# Substitutions at the interface of a minibinder and a NUDIX hydrolase

The target was a NUDIX hydrolase from Paracoccaceae.

Target sequence: MKQSAVSSFLNYVGPVFKRPEFLQAAAFCTREGAKGPEVLMITSLTTKRWIVPKGWPMEGRSLAEAAQQEAWEEAGVEGRIDDEPLGSYTYRKTVRGGIPVTCRCYVYRLRVDALTKTFPEKGRRERIWMSPAAAASAVDEPELKALLRDLGKNGG

Starting binder sequence: MSREEVLEQNLKNLGNLGQVAPGDPEKMRRLAAIFERVKEQADDEAALRAANRELLEIIREVLPDGDD

The predicted pose of the binder on its target:
């Protein structure tokens, strides 16, 4: 029974995917600053690079709702998230064993109402407001840079 | 999310995880068991949602919340 199930699953996996992408959700958490919109940036946990809040889809939530939850969990953000994405970007994520996979993050604009004092990852990440231009310079992914630059042009 | 959307998500997650974990016998057994349940219970929304929750747990085990 178990061997038959594994064999059946291996046959399914073999023909289904050539270039898998894992889906994620990300949030551009924005506020209005004196010189236009600003975006809340956070550091990654391991390599301490600048990223936006992001994470996996969540059962029972839309992708936008998952992005909103991640913004609270990782950065203490509360606000109003748009239902339609601004776009998406890809990055390489390392799996256990060192093999990278591609993740595609759909990005949602979240207009920040408050930063909470208590949230799941408090103290684990740096958190700073940046202009879109500064944020674009700080991140690694070319598509993410482009989305951040677009925020500066359209954030008006 | 509709029952049909949950089924589609289950199948996509199963395929993706099967391609990144071929050398992990324990993960492959778990994925195969979920695959059989999804096939057998494709019209049962609660079963599909439980499968989806399990698949998301496996994703987090294979692809930890890192940012590399």
């Amino acid at each position: 029974m178990k061997q038959s199930a594994v064999s059946s699953f291996l046959n399914y996996v073999g023909p289904v995917f050539k270039r898998p992408e894992f889906l994620q959700a990300a949030a551009f958490c924005t506020r209005e600053g004196a010189k236009g919109p600003e975006v809340l940036m956070i550091t990654s946990l391991t390599t301490k690079r600048w990223i936006v809040p992001k994470g996996w889809p969540m059962e029972g939530r839309s992708l936008a709702e998952a992005a909103q939850q991640e913004a609270w969990e990782e950065a203490g953000v509360e606000g109003r998230i748009d239902d339609e994405p601004l776009g998406s970007y890809t990055y390489r994520k390392t799996v256990r064993g060192g093999i990278p996979v591609t993740c595609r993050c759909y990005v949602y604009r979240l207009r920040v109402d408050a930063l909470t004092k208590t949230f799941p990852e408090k103290g684990r990440r740096e958190r700073i407001w940046m202009s879109p231009a500064a944020a674009a310079s700080a991140v690694d992914e070319p598509e993410l840079k482009a989305l951040l630059r677009d925020l500066g042009k359209n954030g008006g | 999310m509709s029952r049909e959307e949950v089924l589609e998500q289950n199948l996509k997650n199963l395929g993706n995880l099967g391609q990144v974990a071929p050398g992990d016998p324990e993960k492959m057994r778990r994925l195969a068991a979920i695959f059989e349940r999804v096939k057998e219970q494709a019209d049962d929304e609660a079963a599909l949602r439980a499968a989806n929750r399990e698949l998301l747990e496996i994703i987090r085990e294979v692809l930890p919340d890192g940012d590399d």

All structures and outcomes described here were predicted computationally, and none was measured.

## Helices 1 and 2

The first mutant, G15K in binder helix 1, scored far below the starting design, which remained the template for further substitutions. G15 had only grazed target Y12 and V13. With lysine there, the binder could not be placed reliably, leaving no contacts to explain the drop.

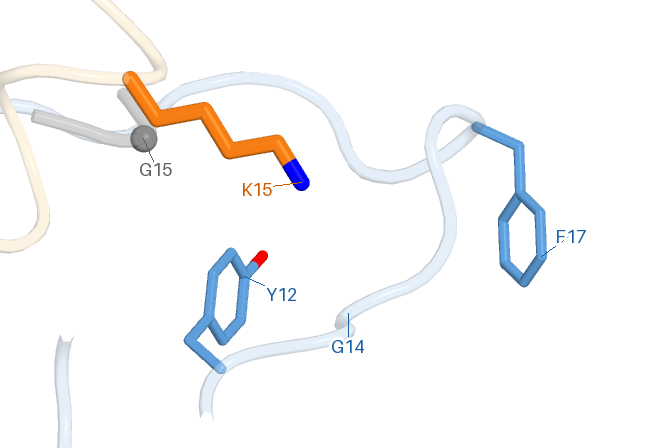
G15K near target Y12, G14 and F17, with the old residue in gray, the new side chain in orange and target residues in blue. The close-ups each come from a single predicted structure, whose polar contacts are dashed; the text follows the consensus of the predictions, so the two can differ.

A32M with K39H, both in helix 2, scored about level with the template and was not kept. Methionine lay against target V6 and F9 just as alanine had, so its extra bulk found no new partner. K39 had brushed target S8, while histidine made no lasting contact.

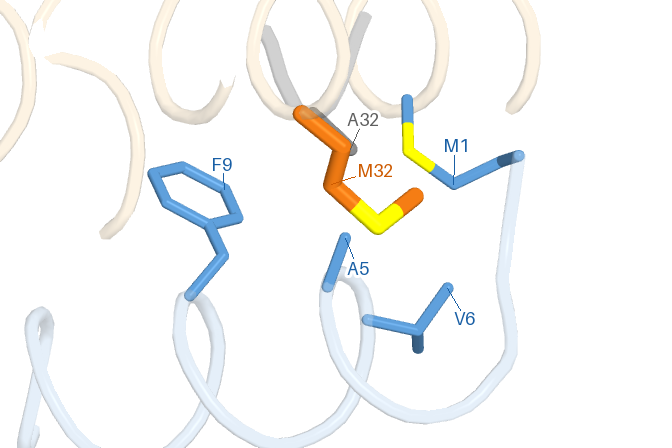
A32M beside target A5, V6 and F9.

The mutant carrying G15W and E36L was far inferior by the score. It put a bulky ring where glycine had faced target Y12 and V13, and removed a glutamate that had rested on target A5. No dependable arrangement of the complex emerged, and neither substitution could be blamed alone.

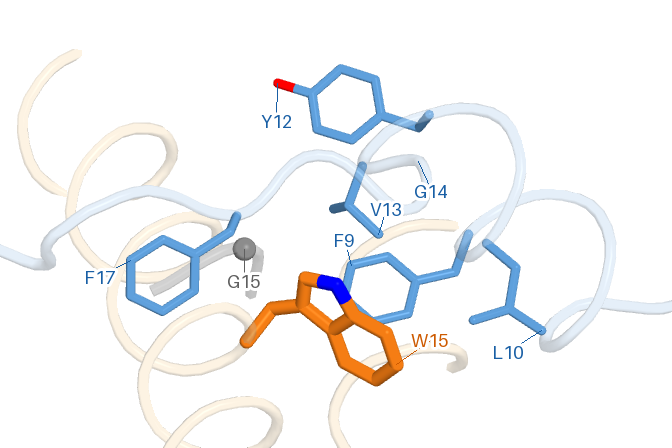
G15W among target F9, Y12, V13 and F17.

L11R with Q19E also scored far below the template. In helix 1, the L11 backbone had hydrogen-bonded to target Y12, and Q19 had leaned on target P20. Two new charges may have suited these largely nonpolar partners poorly, but the mutant's placement was too uncertain to tell.

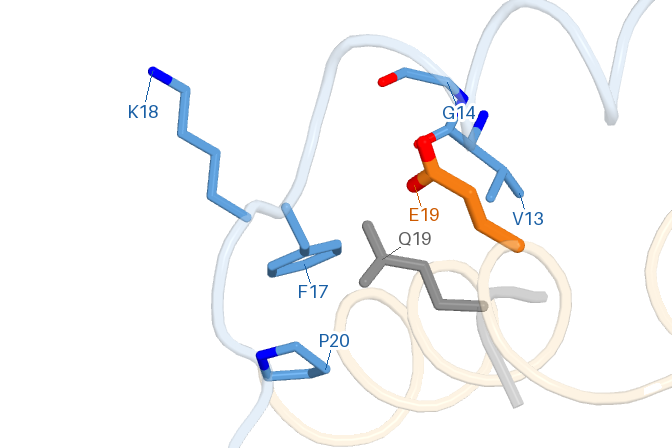
Q19E, overlaid on the template's pose, near target V13, K18 and P20.

## The helices and the C-terminal tail

F35Y in helix 2, paired with P64G in the tail, scored above the template and replaced it. Tyrosine kept the aromatic contacts with target F9 and Y12, though not the contact with target S8. The backbone hydrogen bond at binder position 64 switched from target K93 to target W56, and the binder's L63 backbone took up target K93. Binder Q19 also reached target V16. Trading rigid proline for glycine may have let the tail settle better, but neither substitution was tested alone.

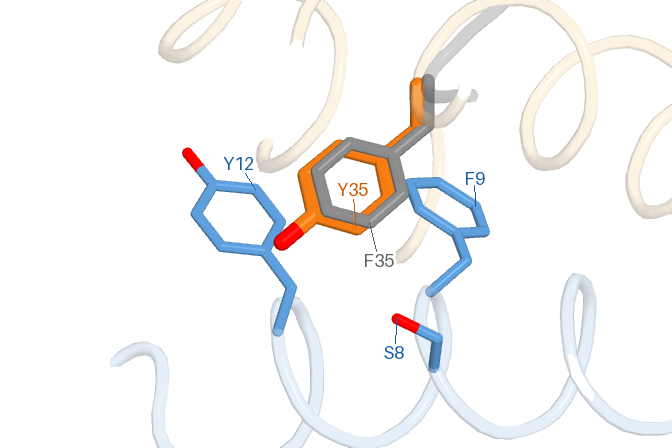
F35Y beside target S8, F9 and Y12.

Lengthening a helix 1 amide by one carbon, N16Q, gave a mutant inferior by the score. Both side chains sat against target P20 and F22 and hydrogen-bonded to the backbone of target E21. The binder's G66 backbone even gained a bond to target K93, so the contacts did not explain the loss.

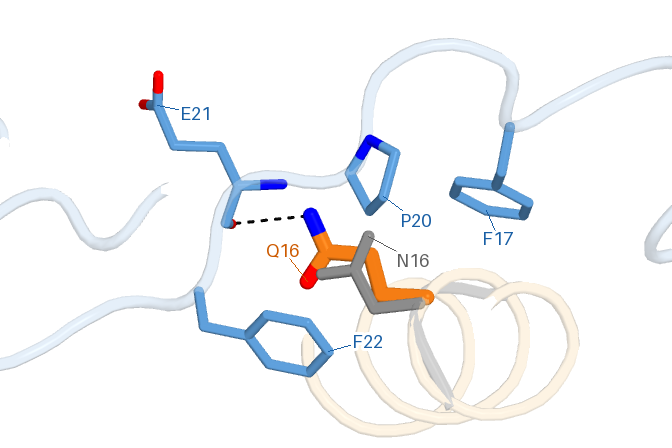
N16Q beside target P20, E21 and F22.

The tail mutant D67W with D68W scored below the template. D67 had formed a salt bridge with target R125 and hydrogen bonds with target L45 and K93, while D68 had bonded to target T47 and paired with target R49. The tryptophans only skimmed the surface, suggesting that their rings found no pocket to compensate for those polar interactions.

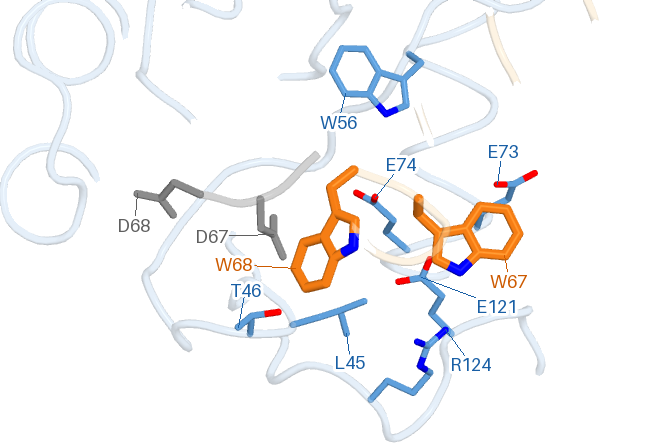
D67W and D68W near target L45, T46, W56 and E74, with the old binder overlaid on the new pose.

E36S with K39T left the score essentially unchanged, and the template stayed. Serine reached target A5 only faintly, and threonine lost the hydrogen bond that K39 made to target S8 in this template. These helix 2 contacts apparently contributed little.

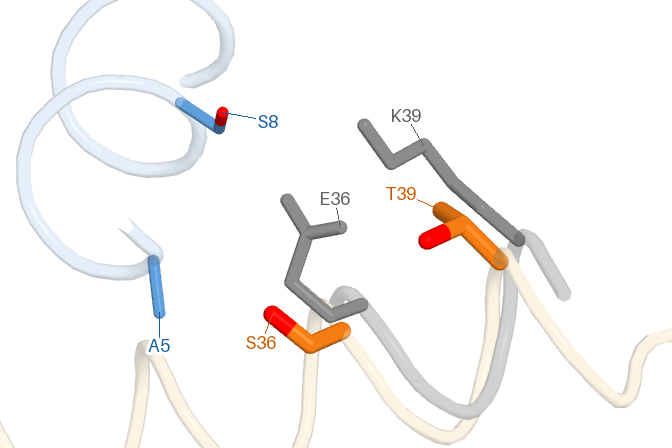
E36S and K39T opposite target A5 and S8.

L56I in helix 3, combined with D65I in the tail, was inferior by the score. Leucine had spanned target P57, M58 and E59, whereas isoleucine, which branches closer to the backbone, reached only the latter two. I65 lost the aspartate's light touch on target W56. Binder V62 also left target V95, and binder G64 lost its bond to target W56. Either substitution could have been responsible.

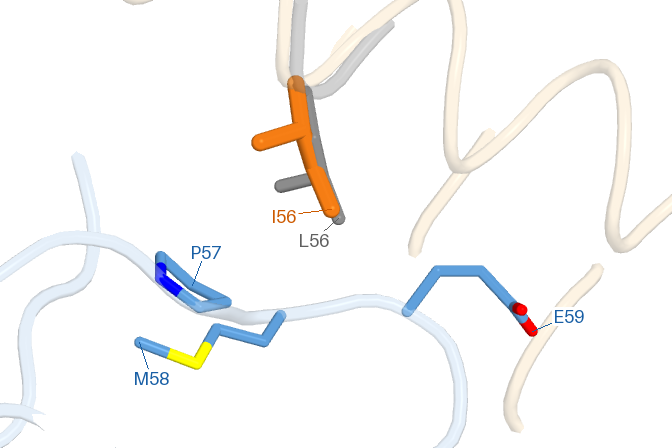
L56I opposite target P57, M58 and E59.

D67G alone was superior by the score and became the template. The aspartate had bridged to target R125 but also sat near the negatively charged target E74. Glycine held target R125 through a backbone hydrogen bond, and binder D68 took over the bond to the target L45 backbone. Relief of repulsion or added flexibility may have helped, although binder D65 now lay near target E74 and E121, so charge alone was an incomplete explanation.

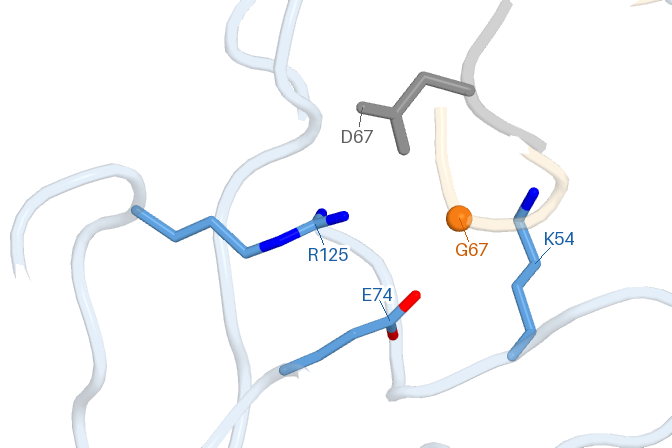
D67G near target K54, E74 and R125, with the old binder overlaid on the new pose.

## Helix 3 and the tail

L63F with G67W scored far below the new template. Phenylalanine met the same target residues as leucine: F22, W56, K93, V95 and V101. W67 gave up the bond to target R125 and lay on target K93 and V95. The whole binder shifted, its M1 meeting target L23 and L63, while helix 1 lost its hydrogen bonds to target Y12 and E21. The added bulk probably could not fit the original arrangement.

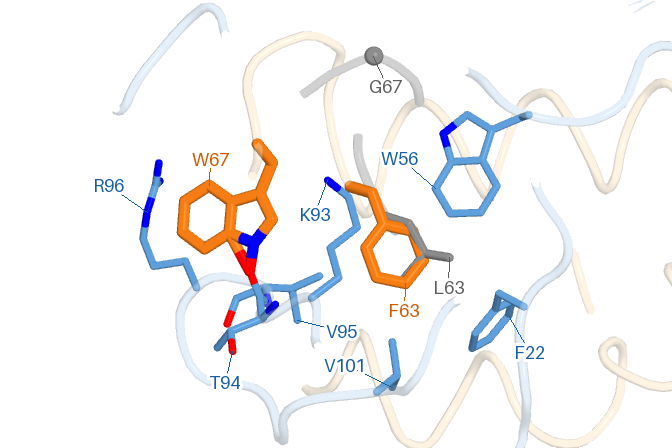
L63F and G67W among target F22, W56, K93, V95 and V101.

Combining I59Y with D65N produced a mutant far inferior by the score. Tyrosine stayed against target F22 and W56, and N65 touched target L45, free of the aspartate's repulsion from target E74 and E121. However, binder N16 lost its bond to target E21, and binder V20 left target P20. The larger ring may have displaced helix 1, though its effect was not isolated.

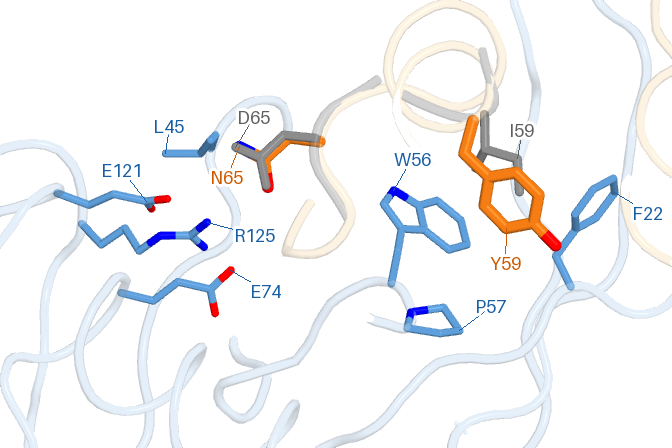
I59Y and D65N with target F22, L45, W56, E74 and E121.

The mutant with L56V and D68I scored far below the template. It shortened the leucine that had covered target P57 to E59 and removed the aspartate that had hydrogen-bonded to target L45 and T46. Both losses could have mattered, but the complex was too uncertain for new contacts to be read.

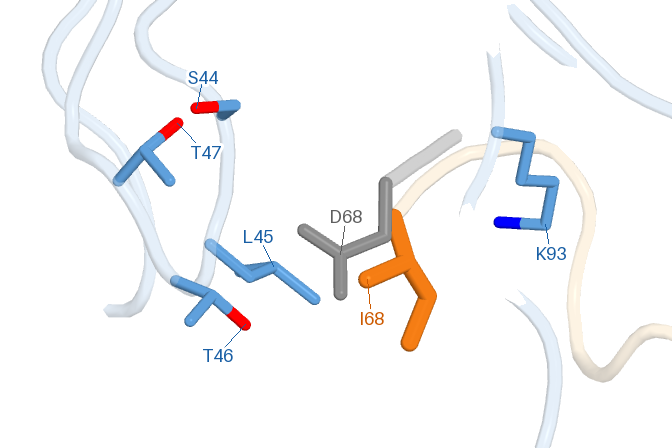
D68I near target S44, L45, T46 and T47.

## Helix 1 and the binder's C-terminal end

G15K, this time with P22V, scored above the template, and both were carried forward. Lysine lay against target Y12 and V13, which glycine had scarcely reached, plausibly using the nonpolar stretch of its side chain. Neither proline nor valine at loop position 22 contacted the target steadily. In helix 2, M28 regained target L10, while E36 and K39 lost target A5 and S8. Since G15K alone had fared so poorly in the starting design, its effect seemed to depend on P22V, the substitutions adopted in between, or both.

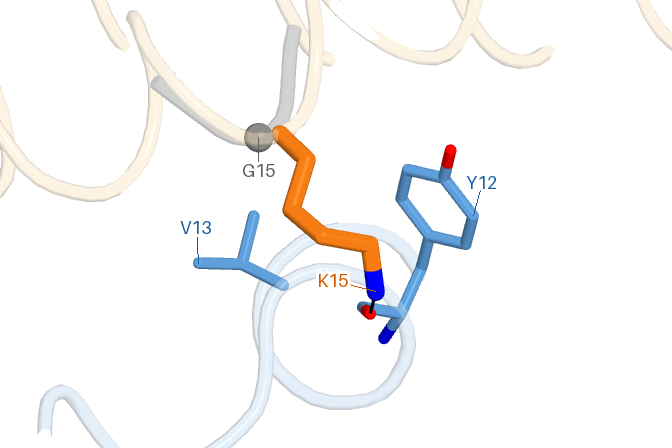
G15K beside target Y12 and V13.

K15E with G67D was inferior to this template by the score. Glutamate formed a salt bridge with target K18 and kept target Y12, but lost target V13. The restored D67 bridged to target R125 and again approached target E74. The result agreed with the earlier preference for G67, and showed that added salt bridges need not improve a design.

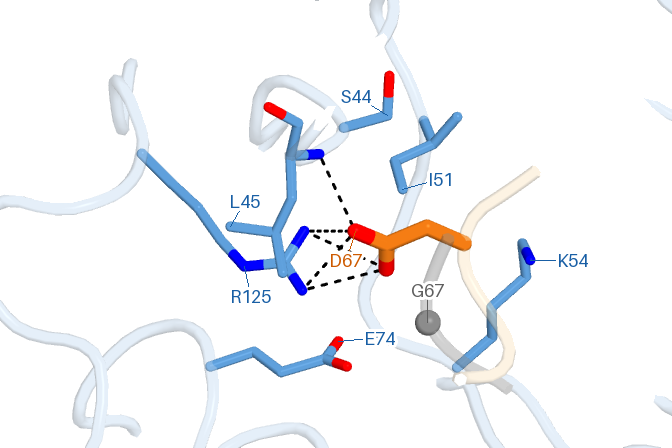
G67D among target S44, L45, K54, E74 and R125.

Q19E together with L63F scored far below the template. Glutamine had rested on target V16 and P20, which glutamate hardly reached. Phenylalanine kept leucine's partners and added target T94, but neighbouring binder G64 lost its bond to target W56. Each substitution had appeared in another poorly scoring pair, which cast suspicion on both without separating them.

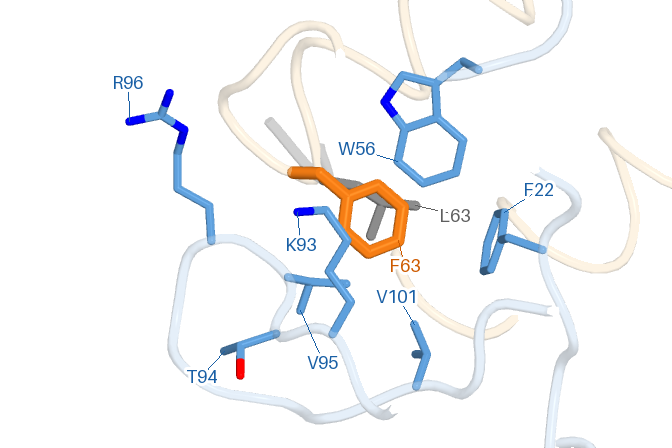
L63F among target F22, W56, K93, T94, V95 and V101.

## The whole interface

The best design carried G15K, P22V, F35Y, P64G and D67G. It scored far above the starting design, and its interface was predicted with confidence.

Final binder sequence: MSREEVLEQNLKNLKNLGQVAVGDPEKMRRLAAIYERVKEQADDEAALRAANRELLEIIREVLGDGGD

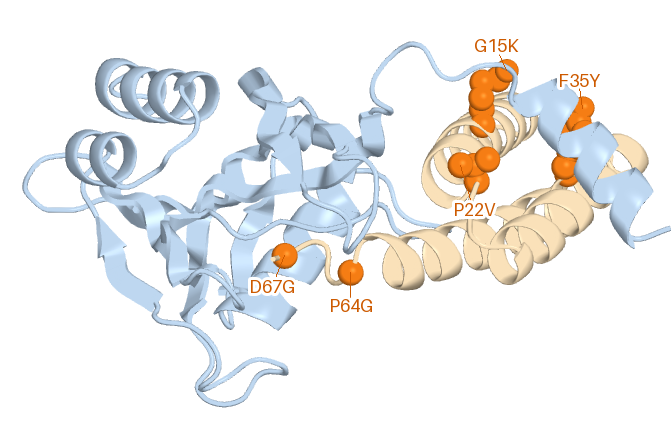
The final complex, with the target in pale blue, the binder in pale orange and side chains that differ from the start as orange spheres.

The predictions favored nonpolar cover over two target patches. Around target F9, Y12 and V13, this came from binder L11, L14, M28, L31, A32 and an aromatic residue at 35, joined by K15 in the final background. Around target F22 and W56, it came from the aliphatic binder residues L17, V20, I59 and L63. Between these patches, the favored design had neutral amides, N16 and Q19, beside target P20. In helix 3, L56 covered target P57 to E59, while binder R49 and R53, never varied, formed salt bridges with target E59.

In the tail, the predictions favored glycine at 67 and possibly 64, with backbone hydrogen bonds to target R125 and W56, and a polar D68 bonding to target L45 and T46. Binder positions 32, 36 and 39 tolerated the milder changes A32M, E36S, K39H and K39T. The predictions disfavored glutamine at binder position 16 and, on evidence from paired substitutions only, aromatic rings at 59 and 63, β-branched residues at 56, new charges at 11 and 19, and bulky hydrophobic residues in the tail.